Researcher: A lone arginine on a strand stands out among the loops and helices of this site on bacterial alpha-N-acetylgalactosaminidase.

The target is: MDRVRVAVVGLGFGGEFVPIYRAWDSTECVAVCRRDRDKLNRFADEFGIPKRYADYREMLKDPDIDAVHINSDLESHAWMAIEALKAGKHVASTVTMAMTMEECEEIVRLEHETGKVYMMMETAVYTREFLYFKKLCDEGKIGRLQFVRGSHQQNMSLPGWPSYWYGLPPMWYPTHAIAPLSEILRRPVKRVRCLGSGRIRDEYQVRYGSPFAAESAQLEFLNSDVAGEATRTLFDTIRQYRESFDFYGTEGSFEWEQLAGEHPVLFTGFEDATRVRVPDTDHMLPPQIAKFSLEHQIIDDQHVSFIQGSGHGGSHPHMVHEWISAILEGRPAHVSARVAANWTVAGLLAHESAMLGGEVLDMPDWALF

The starting minibinder, of 68 residues, is: MFELLREAKNNPKALKRILFGLELIDPNDPEDHEPDLPPGTIAGLTPEQREEAIELAKRLIAQVEAQQ

Structure prediction before any mutation:
Amino acid sequence: MDRVRVAVVGLGFGGEFVPIYRAWDSTECVAVCRRDRDKLNRFADEFGIPKRYADYREMLKDPDIDAVHINSDLESHAWMAIEALKAGKHVASTVTMAMTMEECEEIVRLEHETGKVYMMMETAVYTREFLYFKKLCDEGKIGRLQFVRGSHQQNMSLPGWPSYWYGLPPMWYPTHAIAPLSEILRRPVKRVRCLGSGRIRDEYQVRYGSPFAAESAQLEFLNSDVAGEATRTLFDTIRQYRESFDFYGTEGSFEWEQLAGEHPVLFTGFEDATRVRVPDTDHMLPPQIAKFSLEHQIIDDQHVSFIQGSGHGGSHPHMVHEWISAILEGRPAHVSARVAANWTVAGLLAHESAMLGGEVLDMPDWALF
Amino acid sequence: MFELLREAKNNPKALKRILFGLELIDPNDPEDHEPDLPPGTIAGLTPEQREEAIELAKRLIAQVEAQQ
């Protein structure tokens, strides 16, 4: 196999990926899928997509599709991934992997049984800032990490969000805050404890039973002395959207910027702090898709982001590159089903801990990598 | 979004692609919406802001095409 034939499912956010698959010689966007036929046809016509499906299960019967990239609603990620794996397709899924532990476990089992490549497309471990910090660690500039902290802040009380967000336990959407901590340590989460904070409106508590506006977890990692903190803030807070990490080491520390455009800070001595203009990561990518990683957006008819501008810190082509390379090389992806399950289940257990007043909970063995 | 439109103001193909996204994506349709999007994207627009962005995109397209 020297070219992967991809179907993109969900064409809101998923529309950001279609130009990437069209641009790279190792891929073809052979199909797109969504239920609304008028919108489906408009999208497929605009991008010249050969096949269009309104029914996901009918699409999975198509032998000309090798791989499926799922960008649908949160509640459908797991069953769509399960059915695609059972149909003999490779899977990429936007975050989060699943809403239940049982679904996470099923996907881990199916990845093993089918030998297909599953990847959770976690943007936070492919951003310019994160890749830059990872390079600093590799160069010895940070020394030994002592403490890792992450937060992801978004106000889902603003209008225009689908109803499944109403009252969602914040740690049921955990991986943007947890994944970089586990990734930089190269260790799975082993143990969690979490407190819930704030209180949302009573009518928003009906769907999931969670009163919390935010949840803040303490994390222990397997075979590591380093502890972490991860906070997910979802409701009723006045703060700009923020994905942010603070990493503290014996030779250096690095803190994400407070506001867009301020640049992160590198600390290399007691009185040595420097704002760092983080470089683009395009040199790490195949030339055909490198432009999709650039901080300064290229305005053309194949590149224009019509949803997110710079594509989550330039991460989109990196995730595509890793997933497709894993398929072509016959290896697990970087964020395999087991890795994805670790980060997702950590959040599910964190919410359970918060509902129990902060009880310490262990990760199940099948979710360790 | 409004910054993206201003950056594209002299590129009618880009403006038409942005308008296509604005008209195609329904923030109330769960299938079309990725909820973890930054403010100022299509998903982060109120219905009123989305209408304003559509109107601006159409006006910019008309201005560019009238100058040709």
């Amino acid at each position: 196999m020297d070219r992967v034939r991809v179907a993109v499912v969900g064409l809101g956010f998923g529309g950001e990926f279609v130009p990437i698959y069209r641009a790279w010689d190792s891929t073809e966007c052979v199909a797109v899928c969504r239920r609304d036929r008028d919108k489906l046809n408009r999208f497929a016509d605009e991008f010249g997509i050969p096949k269009r499906y309104a029914d996901y299960r009918e699409m999975l019967k198509d032998p000309d599709i090798d791989a499926v990239h799922i960008n649908s609603d949160l509640e459908s990620h797991a069953w769509m991934a399960i059915e695609a794996l059972k149909a003999g397709k490779h899977v990429a899924s936007t975050v989060t992997m699943a809403m239940t532990m049982e679904e996470c476990e099923e996907i881990v089992r199916l990845e093993h049984e089918t030998g297909k490549v599953y990847m959770m497309m976690e943007t936070a471990v492919y951003t310019r800032e994160f890749l830059y910090f990872k390079k600093l660690c590799d160069e010895g500039k940070i020394g030994r990490l002592q403490f890792v902290r992450g937060s992801h802040q978004q106000n889902m009380s603003l209008p225009g969000w689908p109803s499944y967000w109403y009252g969602l336990p914040p740690m049921w959407y955990p991986t943007h805050a947890i994944a970089p901590l586990s990734e930089i340590l190269r260790r799975p989460v082993k143990r969690v404890r979490c407190l819930g904070s704030g209180r949302i409106r009573d009518e928003y508590q009906v769907r999931y039973g969670s009163p919390f506006a935010a949840e803040s977890a303490q994390l222990e990692f397997l075979n590591s002395d380093v502890a972490g903190e991860a906070t997910r803030t979802l409701f009723d807070t006045i703060r700009q959207y923020r994905e942010s990490f603070d990493f503290y080491g014996t030779e250096g520390s690095f803190e994400w910027e407070q506001l867009a455009g301020e640049h992160p800070v590198l600390f290399t001595g007691f009185e040595d702090a420097t704002r760092v203009r983080v470089p683009d990561t395009d040199h790490m990518l195949p030339p055909q898709i490198a432009k999709f990683s650039l901080e300064h957006q290229i305005i053309d008819d194949q590149h224009v982001s019509f949803i997110q501008g710079s594509g989550h810190g330039g991460s989109h082509p990196h995730m595509v590159h890793e997933w497709i390379s894993a398929i072509l090389e016959g290896r697990p992806a970087h964020v395999s089903a087991r890795v994805a399950a670790n980060w997702t289940v950590a959040g599910l257990l964190a919410h359970e801990s918060a509902m129990l007043g902060g009880e310490v909970l262990d990760m199940p063995d099948w979710a360790l990598f | 979004m409004f910054e993206l439109l201003r950056e594209a103001k002299n590129n009618p193909k880009a403006l038409k692609r942005i308008l296509f996204g604005l008209e195609l994506i329904d923030p109330n349709d769960p299938e079309d919406h990725e909820p973890d999007l930054p403010p100022g994207t299509i998903a982060g627009l109120t219905p009123e802001q989305r209408e304003e962005a559509i109107e601006l995109a159409k006006r910019l397209i008309a201005q560019v095409e009238a100058q040709q």

Modeller: All structures and binding outcomes here are computed predictions, not measurements.

Researcher: Is binding gained or reduced with the binder mutations Phe20Leu/Pro35Gln/Asp36Asn?

Modeller: Neither; predicted binding is about unchanged. Helical Leu20 still meets target Arg42 and Glu46. In the binder's long loop, Gln35 keeps the backbone hydrogen bond to target Gln154, and Asn36 the bond to target His176.

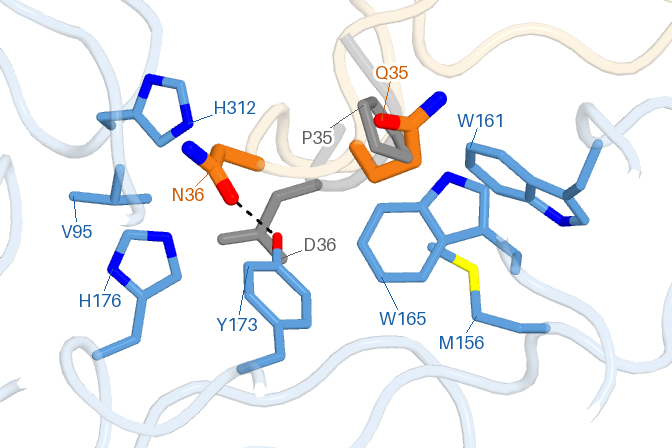
Asp36Asn and Pro35Gln near target Trp161 and His176, with old side chains gray, new ones orange and target residues blue. The close-ups each come from a single predicted structure, whose polar contacts are dashed; the description keeps to bonds found in a majority of the models.

Researcher: Can Glu31Asp/Pro39Ala/Glu55Gln be regarded as beneficial for engaging the target?

Modeller: No, it is predicted to be inconsequential. The shorter Asp31 retains a salt bridge to target Arg35. Ala39 gives up target Tyr241, and position 55 makes no lasting contact either way.

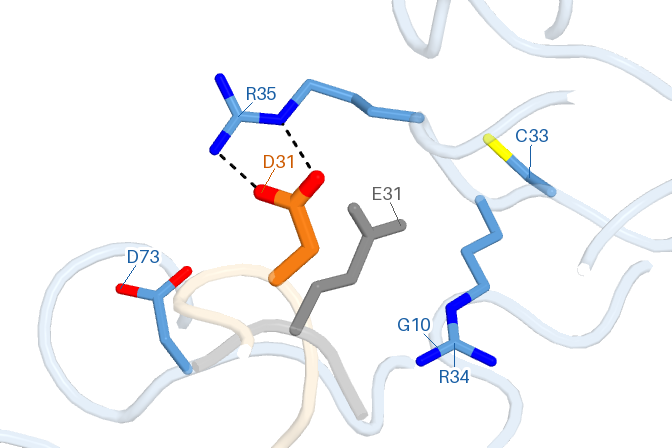
Glu31Asp beside target Arg34, Arg35 and Asp73.

Researcher: Does Arg17Tyr/Glu23Arg/Leu37Ile make this a better binder?

Modeller: No, a worse one in the prediction. Helical Arg17 and Glu23 originally pair with target Glu46 and Arg42, respectively. Losing those complementary charges may explain it, but the variant cannot be placed reliably.

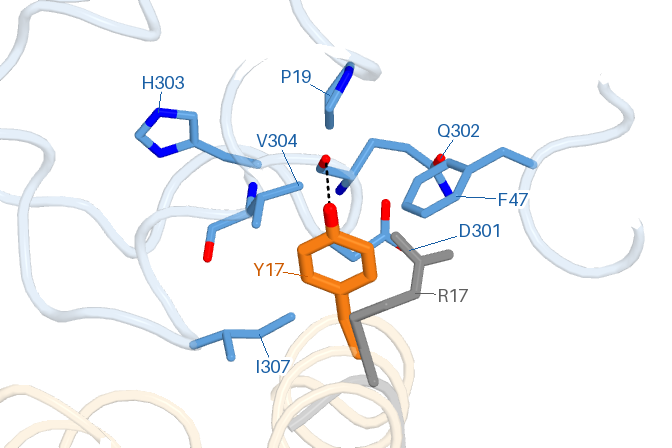
Arg17Tyr with target Phe47, Asp301 and Val304.

Researcher: Is binding gained or reduced with Arg17Pro/Phe20His/Glu31Asp?

Modeller: Greatly reduced, as modelled. The new contacts are uncertain. Since Asp31 is tolerated earlier, suspicion falls on the helix: proline removes Arg17's salt bridge and may distort the backbone, while histidine is more polar than the Phe20 lying against target Phe43.

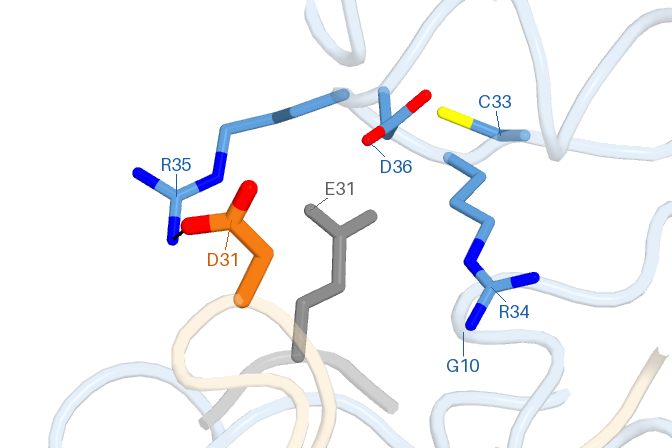
Glu31Asp with target Arg34, Arg35 and Asp36.

Researcher: Can Asp36Pro/Ile42Thr be considered beneficial?

Modeller: No, its computed effect is negligible. Loop position 36 trades target Tyr173 and His176 for Gln154 and Trp161. Thr42 replaces packing against target Phe306 with a hydrogen bond to its backbone, so the exchanges may balance.

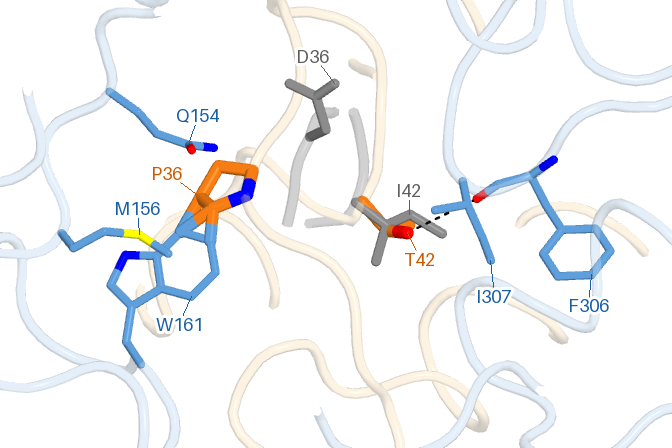
Asp36Pro and Ile42Thr near target Trp161 and Phe306, with the old binder overlaid on the new pose.

Researcher: Does Gly21Trp/Pro38Met make a better binder?

Modeller: Yes, it is predicted to, and it becomes the running best. Helical Gly21 only grazes target Phe306, whereas tryptophan rests against target Phe43, Phe47, Phe306 and Ile307. Met38 merely brushes target Gln308. Covering that hydrophobic patch plausibly helps, though the mutations come together.

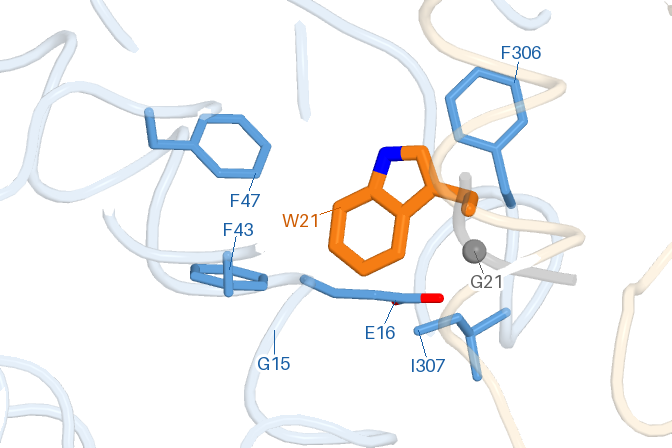
Gly21Trp among target Phe43, Phe47, Phe306 and Ile307.

Researcher: Is binding gained or reduced on adding Ile18Met/Asp36His?

Modeller: Neither; the prediction hardly moves. Met18 keeps target Phe306 and adds Ile299. His36 stays against target Tyr241 without aspartate's hydrogen bonds, again suggesting a permissive position.

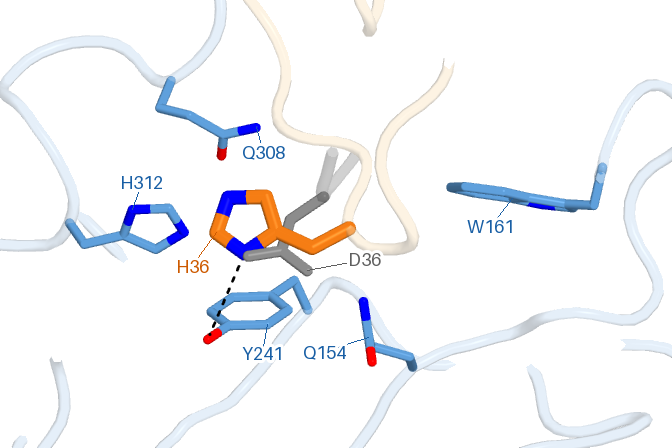
Asp36His near target Tyr241, Gln308 and His312.

Researcher: Is Asn28Leu/Pro30Val beneficial for engagement?

Modeller: No, it is predicted to be detrimental. Leu28 still meets target Gly160 and Val30 reaches target Pro162, so local contacts don't explain it. Replacing asparagine and proline might alter the loop's shape.

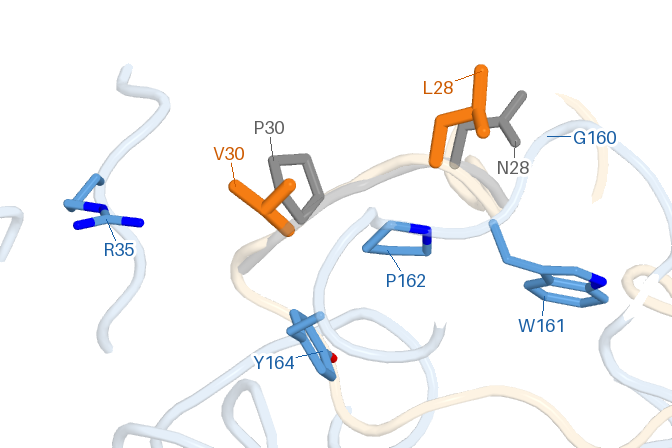
Asn28Leu and Pro30Val near target Gly160 and Pro162.

Researcher: Does Asp29Gln/Pro35Asn/Asp36Leu improve the binder?

Modeller: No, modelled binding is worse. Neutral Gln29 loses the salt bridge to target Arg34, Leu36 loses hydrogen bonds to target Tyr241 and His312, and binder Glu31 parts from target Arg35. Asn35's new contact with target Phe13 apparently cannot compensate.

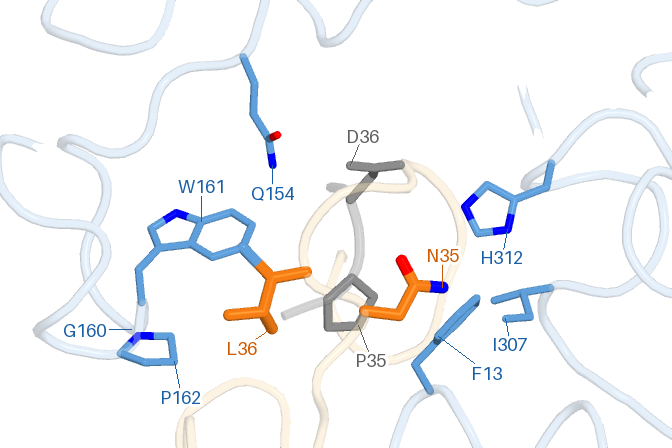
Asp36Leu and Pro35Asn near target Phe13, Trp161 and His312.

Researcher: Is binding gained or reduced with Met1Gln/Asp29Leu?

Modeller: Sharply reduced, by prediction. Leu29 puts a hydrocarbon beside charged residues and cannot pair with target Arg34. Gln1 also loses methionine's contact with target Phe306, so either mutation may contribute.

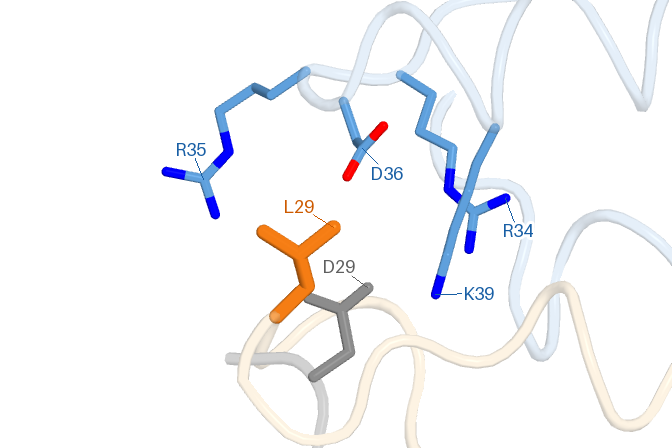
Asp29Leu beside target Arg34, Arg35 and Lys39.

Researcher: Can Glu34Phe/Leu37Arg be regarded as beneficial?

Modeller: Yes, predicted binding improves, and both loop mutations join the running best. Position 34 moves from target Trp161 to Gly12 and Phe13, a plausible surface for an aromatic ring. Position 37 leaves target Leu158 to lie against Trp161, hydrogen bonding with target Gln154 and the Gly160 backbone. Arginine's long stem and polar tip may suit this mixed surface, but neither mutation is isolated.

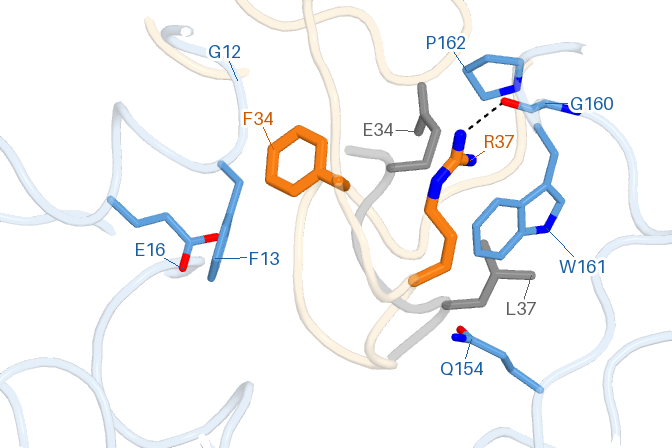
Glu34Phe and Leu37Arg with target Gly12, Phe13, Gly160 and Trp161.

Researcher: Does Asn11Phe/Leu24Gln/Asp29Lys make a better binder?

Modeller: No, a far worse one, as computed. Asp29's salt bridge, now with target Lys39, gives way to neighbouring positive charges. Gln24 hydrogen bonds to target Arg34 but loses leucine's packing on target Lys39, Arg42 and Phe43. These changes seem to outweigh Phe11's new contacts around target Ile299.

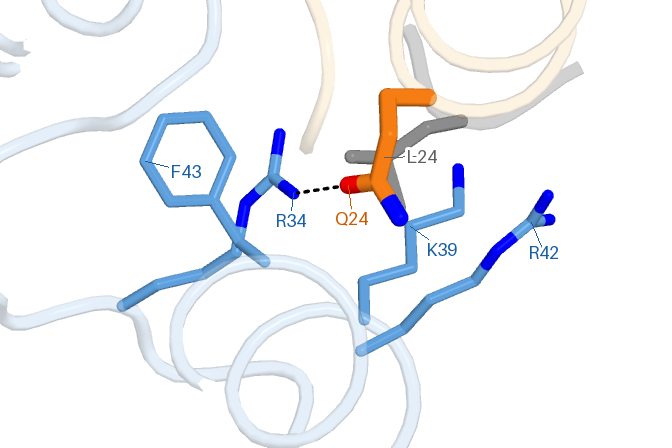
Leu24Gln near target Arg34, Lys39, Arg42 and Phe43.

Researcher: Is binding gained or reduced with Trp21Gly/Leu24His/Gln63Glu?

Modeller: Gained, in the prediction, making this the running best. Yet Gly21 surrenders the aromatic packing, His24 retains only target Arg42, and Glu63 has no stable partner. Elsewhere, binder Leu4, Asn11 and Ala14 gain target Val304, Ile299 and Asp300, respectively. The helices may settle differently; the mutated residues' own contacts don't explain the gain.

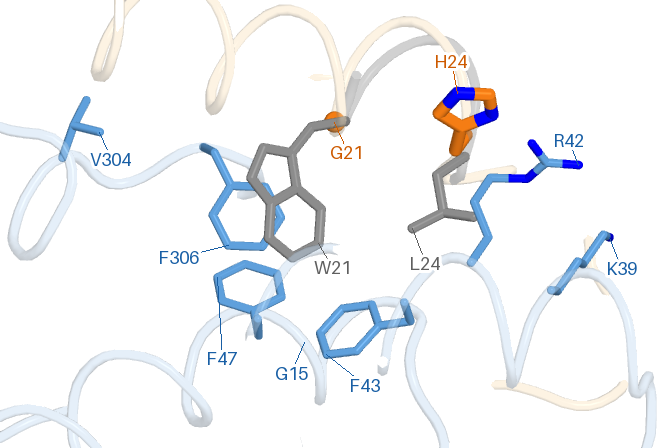
Trp21Gly and Leu24His near target Arg42, Phe43 and Phe306.

Researcher: Can Ala8Lys/Glu31Ser be counted as beneficial?

Modeller: No, it is expected to be severely detrimental. The short, neutral Ser31 loses glutamate's salt bridge to target Arg34 and its hydrogen bonds with target Arg35 and Asp73. Helical Lys8 meets target Ile299, but the new contacts of binder Leu4, Asn11 and Ala14 vanish, so both mutations are suspect.

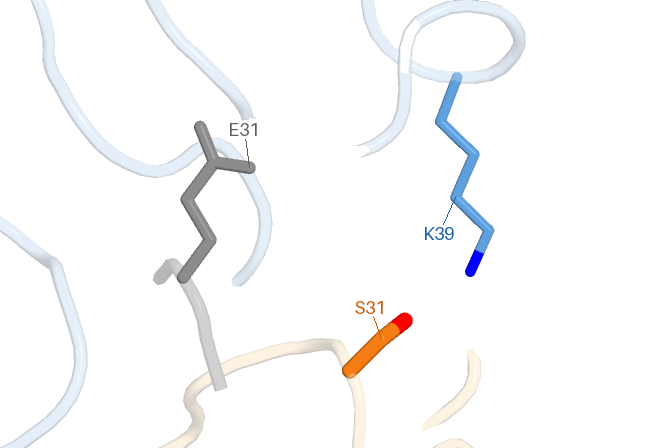
Glu31Ser and target Lys39, with the old binder overlaid on the new pose.

Researcher: Does Phe20Asp/Pro35Ile make this binder better?

Modeller: No, it is predicted to be much worse. No dependable placement emerges. Aspartate would put negative charge where Phe20 meets target Phe43 and Glu46, while isoleucine removes proline's backbone constraint beside target Phe13.

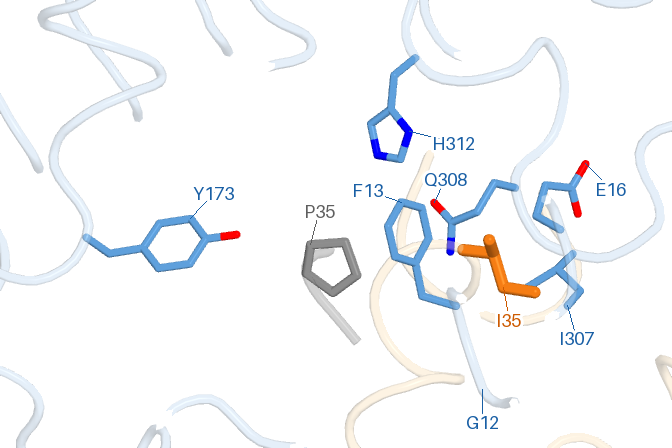
Pro35Ile near target Phe13 and Tyr173, with the variant overlaid on the earlier design's pose.

Researcher: Is binding gained or reduced with Lys13Pro/Asp32Gly?

Modeller: Modelled binding falls steeply in this trial. Gly32 loses the salt bridge to target Arg34 and hydrogen bonds with target Leu11 and Tyr164. Pro13 still touches target Asp301 but could strain its helix.

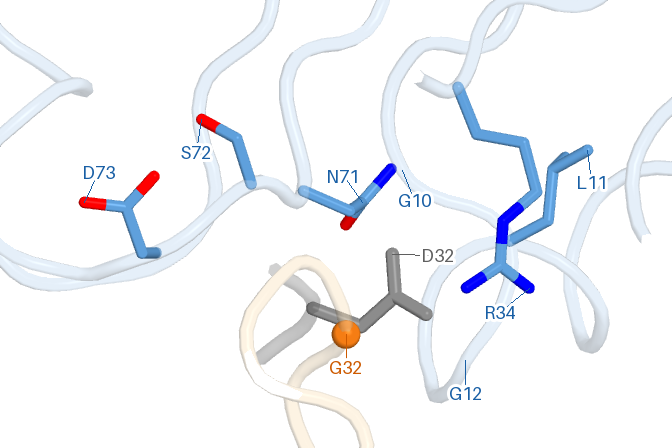
Asp32Gly near target Leu11, Gly12 and Arg34.

Researcher: Which design is best overall?

Modeller: The one carrying Leu24His/Glu34Phe/Leu37Arg/Pro38Met/Gln63Glu, with position 21 back to glycine. Its predicted binding is far better than the starting design's, and its interface is confidently modelled.

Its sequence is: MFELLREAKNNPKALKRILFGLEHIDPNDPEDHFPDRMPGTIAGLTPEQREEAIELAKRLIAEVEAQQ

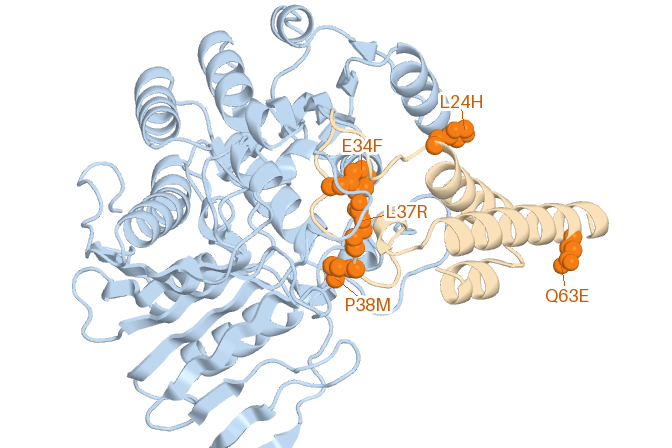
The final complex, with the target pale blue, the binder pale orange and side chains that differ from the start as orange spheres.

Researcher: What does this target want from a binder?

Modeller: The predictions favor acidic loop residues at binder positions 29, 31 and 32, gathered around the target's strand arginine, Arg34, and nearby Arg35 and Lys39. Further along, binder His33 hydrogen bonds to target Tyr173, and the favored design pairs an aromatic at 34, over target Gly12, with arginine at 37, against target Trp161.

On the binder's second helix, they favor keeping Arg17 opposite target Glu46 and a hydrophobic residue at 20, either phenylalanine or leucine. Bulk at 21 is optional, and loop position 36 accommodates asparagine, proline or histidine.

They disfavor neutralizing or reversing the loop's acidic trio, placing proline in that helix, putting polar residues at 20, or swapping Asn28 and Pro30 together for aliphatic residues. Because every trial combines mutations, each preference for a single position remains an inference.